Binding a polar site on the ribonuclease P protein

A polar surface is hard to bind: every charge or amide that a partner buries gives up water and needs a suitable replacement. The ribonuclease P protein component from Fusobacteriales poses this problem, with a site of loops and helix that mixes acidic side chains and asparagines with a tyrosine. All structures here are predicted, and every binding outcome is inferred from them without measurement.

Target sequence: MNTLKKNGEFQNIYNLGNKYFGNYSLIFFNKNKLEYSRFGFIASKKVGKAFCRNRIKRLFREYIRLNINKINDNYDIIIVAKKKFGENIEDLKYKDIEKDLNRVFKNSKII

Starting antibody Fv: VH: QVQLVQSGAEVKKPGASVKVSCKAFGYTFLGKKFHWVRQAPGQGLEWVGWINPNNGETNYAQKFQGRVTMTRDTSISTAYMELSRLRSDDTAVYYCARPVQLPGLSIIWGQGTMVTVSS VL: DIQMTQSPSSVSASVGDRVTIACRASESVDTLLNWYQQRPGKAPQLLIYAASNLGSGVPSRFSGSGSGTDFTLTINSLQPEDFATYYCQQTDSSPRTFGGGTKLEIK

Numbering is sequential along each chain. Binder residues are marked heavy or light, and all others belong to the target. Each mutant is made from, and compared with, the best design so far, called the baseline.

We begin with heavy N52R/N54L. Heavy Asn52 hydrogen-bonds to Asn72, and heavy Asn54 rests against it. Predicted binding is improved. Heavy Arg52 forms a salt bridge with Asp73, while heavy Leu54 stays against Asn72. Heavy Lys33 switches from Asp73 to Glu35, which also gains a hydrogen bond from heavy His35. Better pairing of the acids may explain the gain, and both swaps enter the baseline.

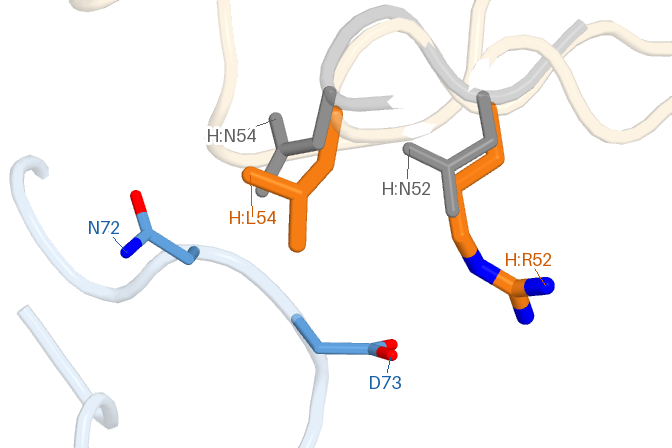
Heavy N52R/N54L near Asn72 and Asp73, with the old binder laid onto the new pose, old side chains gray, new ones orange and target residues blue. Throughout, dashed lines are the polar contacts of just the one model drawn; the text counts only contacts that most of the models share.

Next, heavy Y27F joins light A50L/D92K. Heavy Tyr27 lies against Asn69, light Ala50 grazes Tyr36, and light Asp92 forms a salt bridge with the target's Lys33. Predicted binding is greatly reduced, and no reliable pose emerges. Charge reversal beside that lysine is a plausible cause, though the other swaps may contribute.

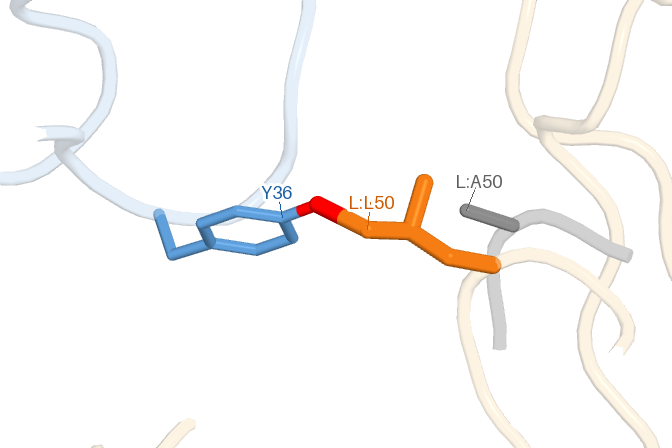
Light A50L near Tyr36.

Heavy L54N/G104P replaces the leucine against Asn72 and a glycine that brushes Met1 and Asn2. The modelled interface deteriorates. Heavy Asn54 hydrogen-bonds to Asn72 and the Lys70 backbone, while heavy Pro104 finds no lasting partner. The pose moves, and heavy Lys33 returns from Glu35 to Asp73. The new bonds apparently do not repay the rearrangement.

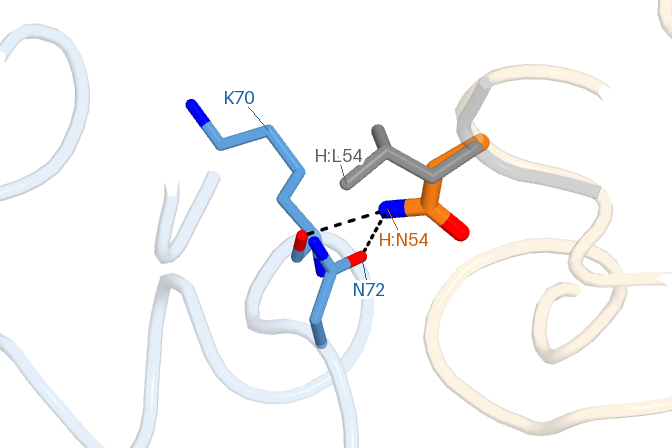
Heavy L54N near Lys70 and Asn72, with the old binder laid onto the new pose.

Heavy L105V shortens a side chain that sits against Tyr36. This mutant is predicted to bind more tightly and becomes the baseline. Valine keeps the contact, heavy Leu102 meets Asn69, and heavy Gly31 gains a backbone-to-backbone hydrogen bond with Asp73. Less bulk probably lets the loops settle closer.

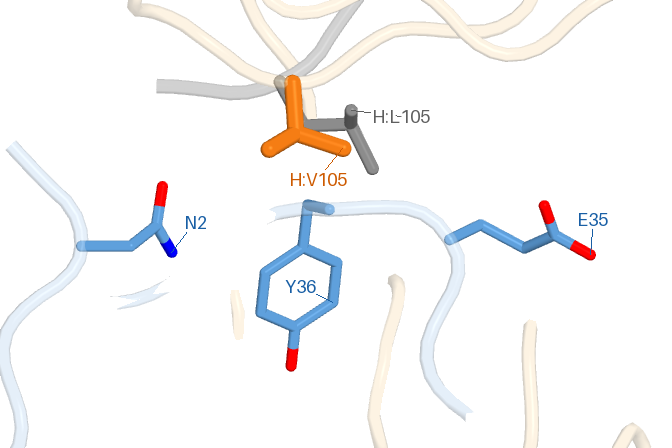
Heavy L105V near Asn2, Glu35 and Tyr36.

Heavy V105Y puts an aromatic ring at the same contact with Tyr36. The modelled interface deteriorates sharply. The ring still touches Tyr36, but the binder shifts, parting heavy Tyr27 from Asn69 and heavy Lys32 from Asn74. Tyrosine seems too large for the previous fit.

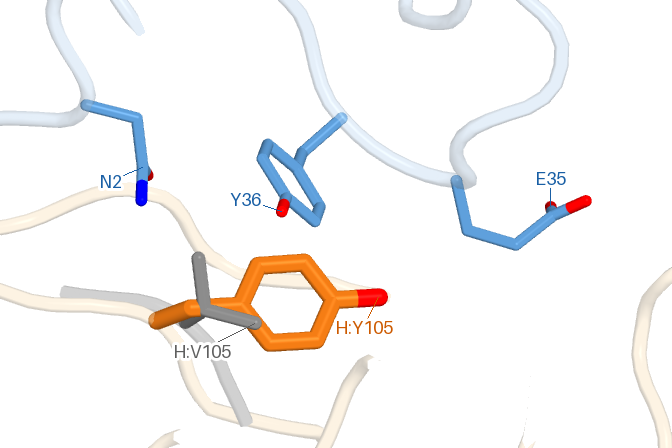
Heavy V105Y near Asn2, Glu35 and Tyr36.

In heavy T28N/G104S/I107T, the original threonine only skims Asn69 and Lys70, and the glycine and isoleucine make no consistent contact. Predicted binding is improved, and all three swaps are kept. Heavy Asn28 hydrogen-bonds to Asn72 and the backbones of Asn69 and Lys70, and heavy Pro103 reaches Arg65. The new amide is the likeliest contributor, since the other new residues remain unengaged, but their indirect effects cannot be excluded.

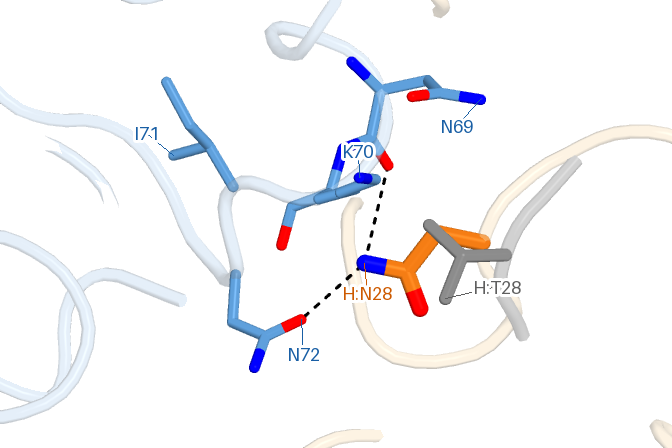
Heavy T28N near Asn69, Lys70, Ile71 and Asn72.

Heavy Q101L replaces a glutamine that lies against Tyr36 and Ile68 while hydrogen-bonding to Asn2 and the Ser37 backbone. The mutant is predicted to bind far more weakly and cannot be placed with confidence. Leucine offers nonpolar surface, but this spot evidently needs a polar tip too.

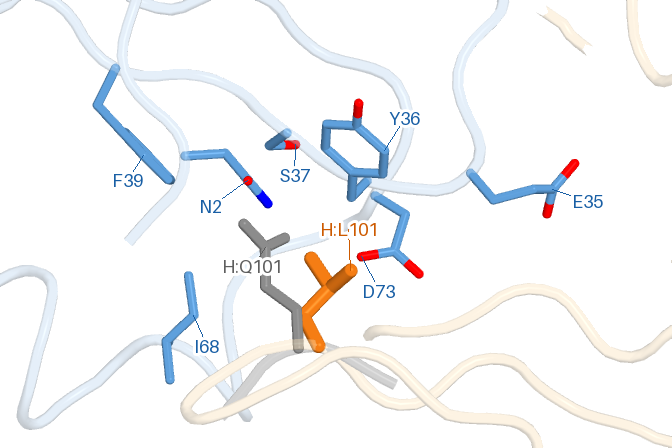
Heavy Q101L near Asn2, Tyr36, Ser37 and Ile68.

Heavy H35L changes the histidine that hydrogen-bonds to Glu35. Predicted binding is strongly reduced, with no dependable pose. Leucine cannot donate a hydrogen bond, which probably leaves the carboxylate less well satisfied.

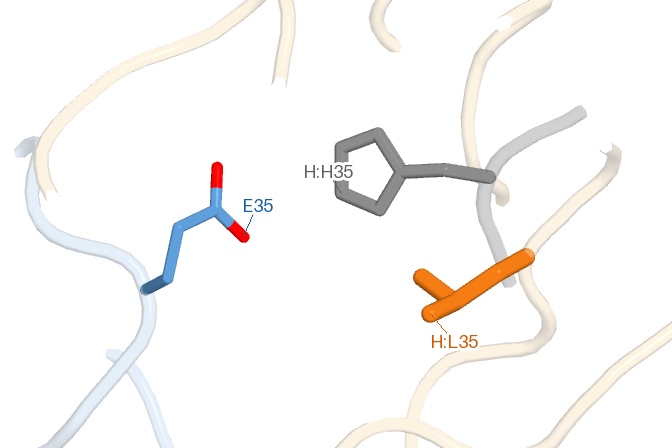
Heavy H35L near Glu35.

Now consider heavy K33R with light Y49S. The lysine pairs with Glu35, and the tyrosine contacts Tyr36 and hydrogen-bonds to Asn2. The modelled interface deteriorates greatly. Heavy Arg33 preserves the salt bridge, whereas light Ser49 loses Asn2 and scarcely reaches Tyr36. Removing the ring looks more costly, although neither swap is tested alone.

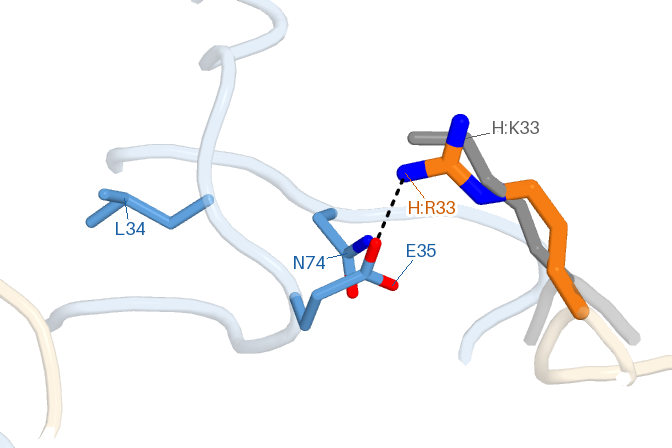
Heavy K33R near Leu34, Glu35 and Asn74.

Heavy N28I exchanges the amide bonded to Asn69, Lys70 and Asn72 for a hydrocarbon. Predicted binding is much reduced. Isoleucine merely leans on Lys70, and the bonds from heavy Gly31 to Asp73 and heavy His35 to Glu35 also disappear. This single swap suggests that the asparagine steadies the whole loop.

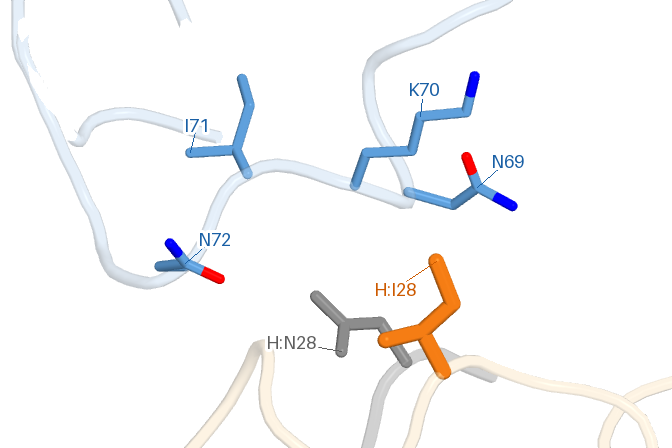
Heavy N28I near Asn69, Lys70 and Asn72.

Heavy G31F/R52K alters the glycine bonded to the Asp73 backbone and the arginine paired with its charge. This mutant is predicted to bind much more weakly. Heavy Phe31 touches Lys70 and Asn72, but heavy Asn28 loses its hydrogen bonds. Heavy Lys52 leaves Asp73 and sits near the target's Lys31. Crowding and charge repulsion may both contribute.

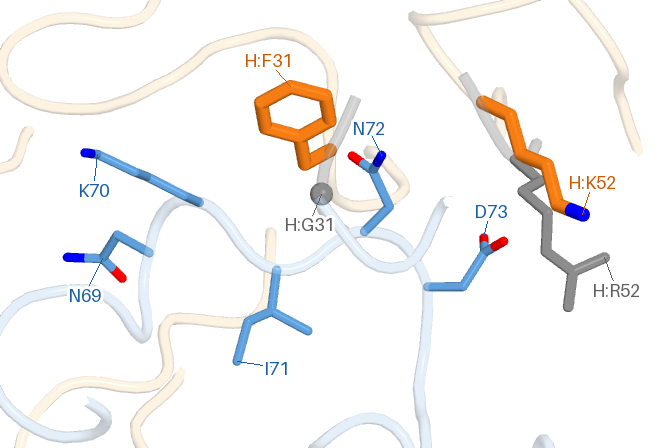
Heavy G31F/R52K near Lys70, Asn72 and Asp73.

Heavy N28G/K32Y replaces the asparagine that engages Asn69, Lys70 and Asn72, along with the lysine hydrogen-bonded to Asn74. The modelled interface deteriorates severely, and no trustworthy pose remains. Losing either polar anchor could be responsible.

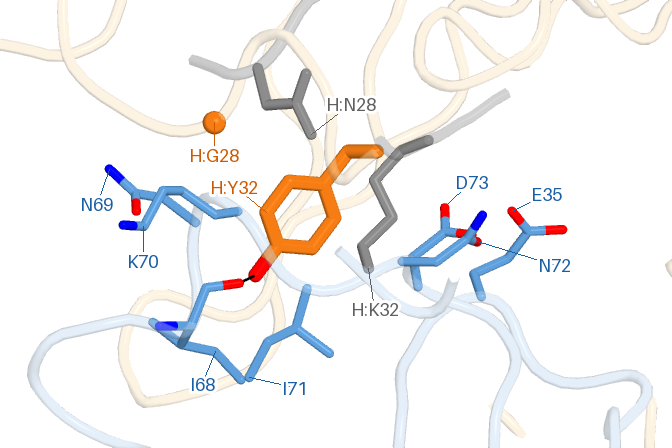
Heavy N28G/K32Y near Asn69, Lys70, Asn72 and Asp73.

Heavy K32S changes only that lysine, the partner of Asn74. Predicted binding is greatly reduced, again without a convincing pose. Serine is small, so bulk is an unlikely culprit, and the position probably needs lysine's reach or charge.

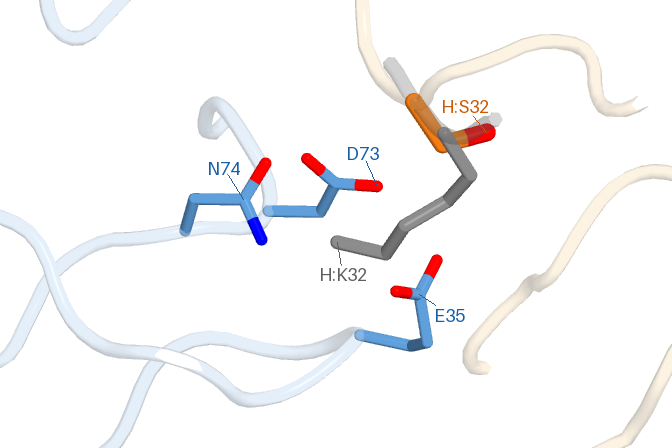
Heavy K32S near Glu35, Asp73 and Asn74.

Heavy Y27S/G31M/R52H changes the tyrosine against Asn69 and the glycine and arginine that hold Asp73. The result is predicted to bind far more weakly. Heavy Ser27 has no stable contact, heavy Met31 rests on Asn72, and heavy His52 hardly reaches Asp73. The methionine contact presumably cannot offset the lost ring and salt bridge.

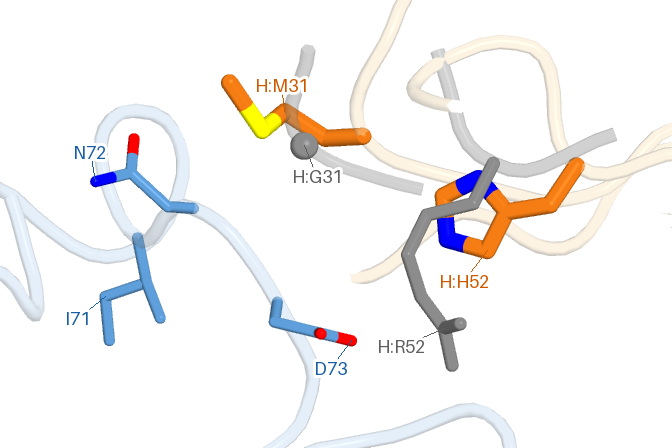
Heavy G31M/R52H near Ile71, Asn72 and Asp73.

Heavy V105I adds one carbon to the valine beside Tyr36. Predicted binding is reduced. Isoleucine touches Asn2 as well as Tyr36, but hydrogen bonds from heavy Gln101 to Asn2 and heavy Asn28 to Lys70 are lost. As with leucine and tyrosine, extra volume appears to disturb the fit.

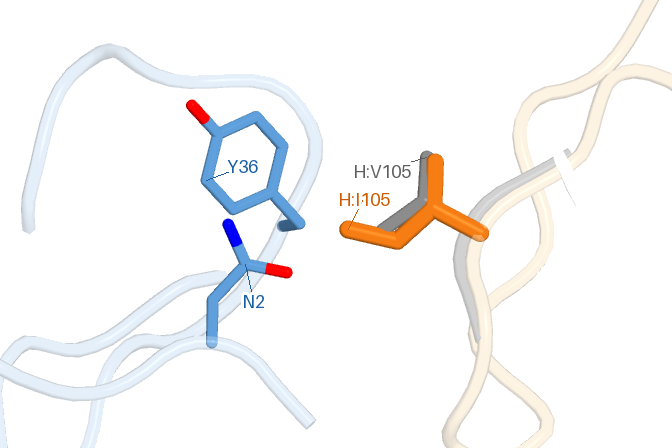
Heavy V105I near Asn2 and Tyr36.

Heavy L54A/Q101E trims the leucine against Asn72 and puts an acid in place of the glutamine contacting Asn2, Tyr36, Ser37 and Ile68. The modelled interface deteriorates. Heavy Ala54 loses Asn72, while heavy Glu101 keeps the glutamine's contacts except the bond to Asn2. Lost packing may matter, as may a carboxylate's inability to donate hydrogen bonds.

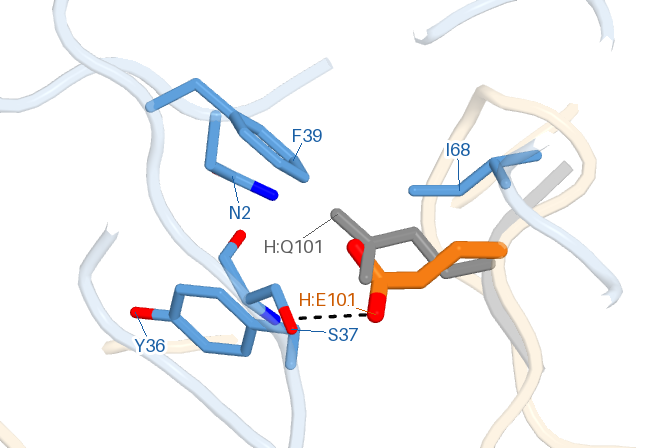
Heavy Q101E near Asn2, Tyr36, Ser37 and Ile68.

The best design overall carries heavy T28N/N52R/N54L/G104S/L105V/I107T with an unchanged light chain. It has a confidently modelled interface and is predicted to bind far more tightly than the starting antibody.

Final sequence: VH: QVQLVQSGAEVKKPGASVKVSCKAFGYNFLGKKFHWVRQAPGQGLEWVGWIRPLNGETNYAQKFQGRVTMTRDTSISTAYMELSRLRSDDTAVYYCARPVQLPSVSTIWGQGTMVTVSS VL: DIQMTQSPSSVSASVGDRVTIACRASESVDTLLNWYQQRPGKAPQLLIYAASNLGSGVPSRFSGSGSGTDFTLTINSLQPEDFATYYCQQTDSSPRTFGGGTKLEIK

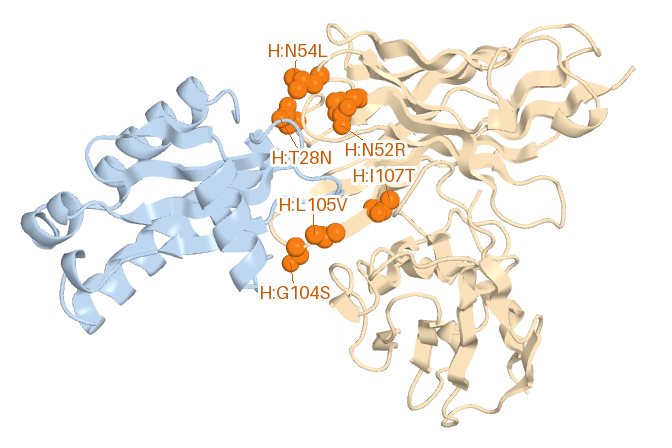
The final complex, with the target pale blue, the binder pale orange and side chains that differ from the start as orange spheres.

On this target, the predictions favor well-placed polar partners. Glu35 takes positive charges from heavy Lys33 and light Arg96 and a hydrogen bond from heavy His35. Asp73 pairs with heavy Arg52 and the backbone of heavy Gly31. Asn74 is served by the long heavy Lys32, and Asn69, Lys70 and Asn72 by the amide of heavy Asn28. Another neutral amide, heavy Gln101, links Asn2 to the Ser37 backbone. Single swaps give the clearest support for the polar residues at heavy positions 28, 32, 35 and 101.

Around this network, the predictions favor packing that fits the space: a compact valine at heavy 105 against Tyr36 and, on evidence from combined swaps only, tyrosines at light 49 and heavy 27 and leucine at heavy 54. They disfavor replacing the polar anchors with hydrocarbons, shortening heavy Lys32 and enlarging heavy Val105. Less certainly, they also argue against bulk at heavy 31, giving up heavy Arg52 and placing a positive charge at light 92.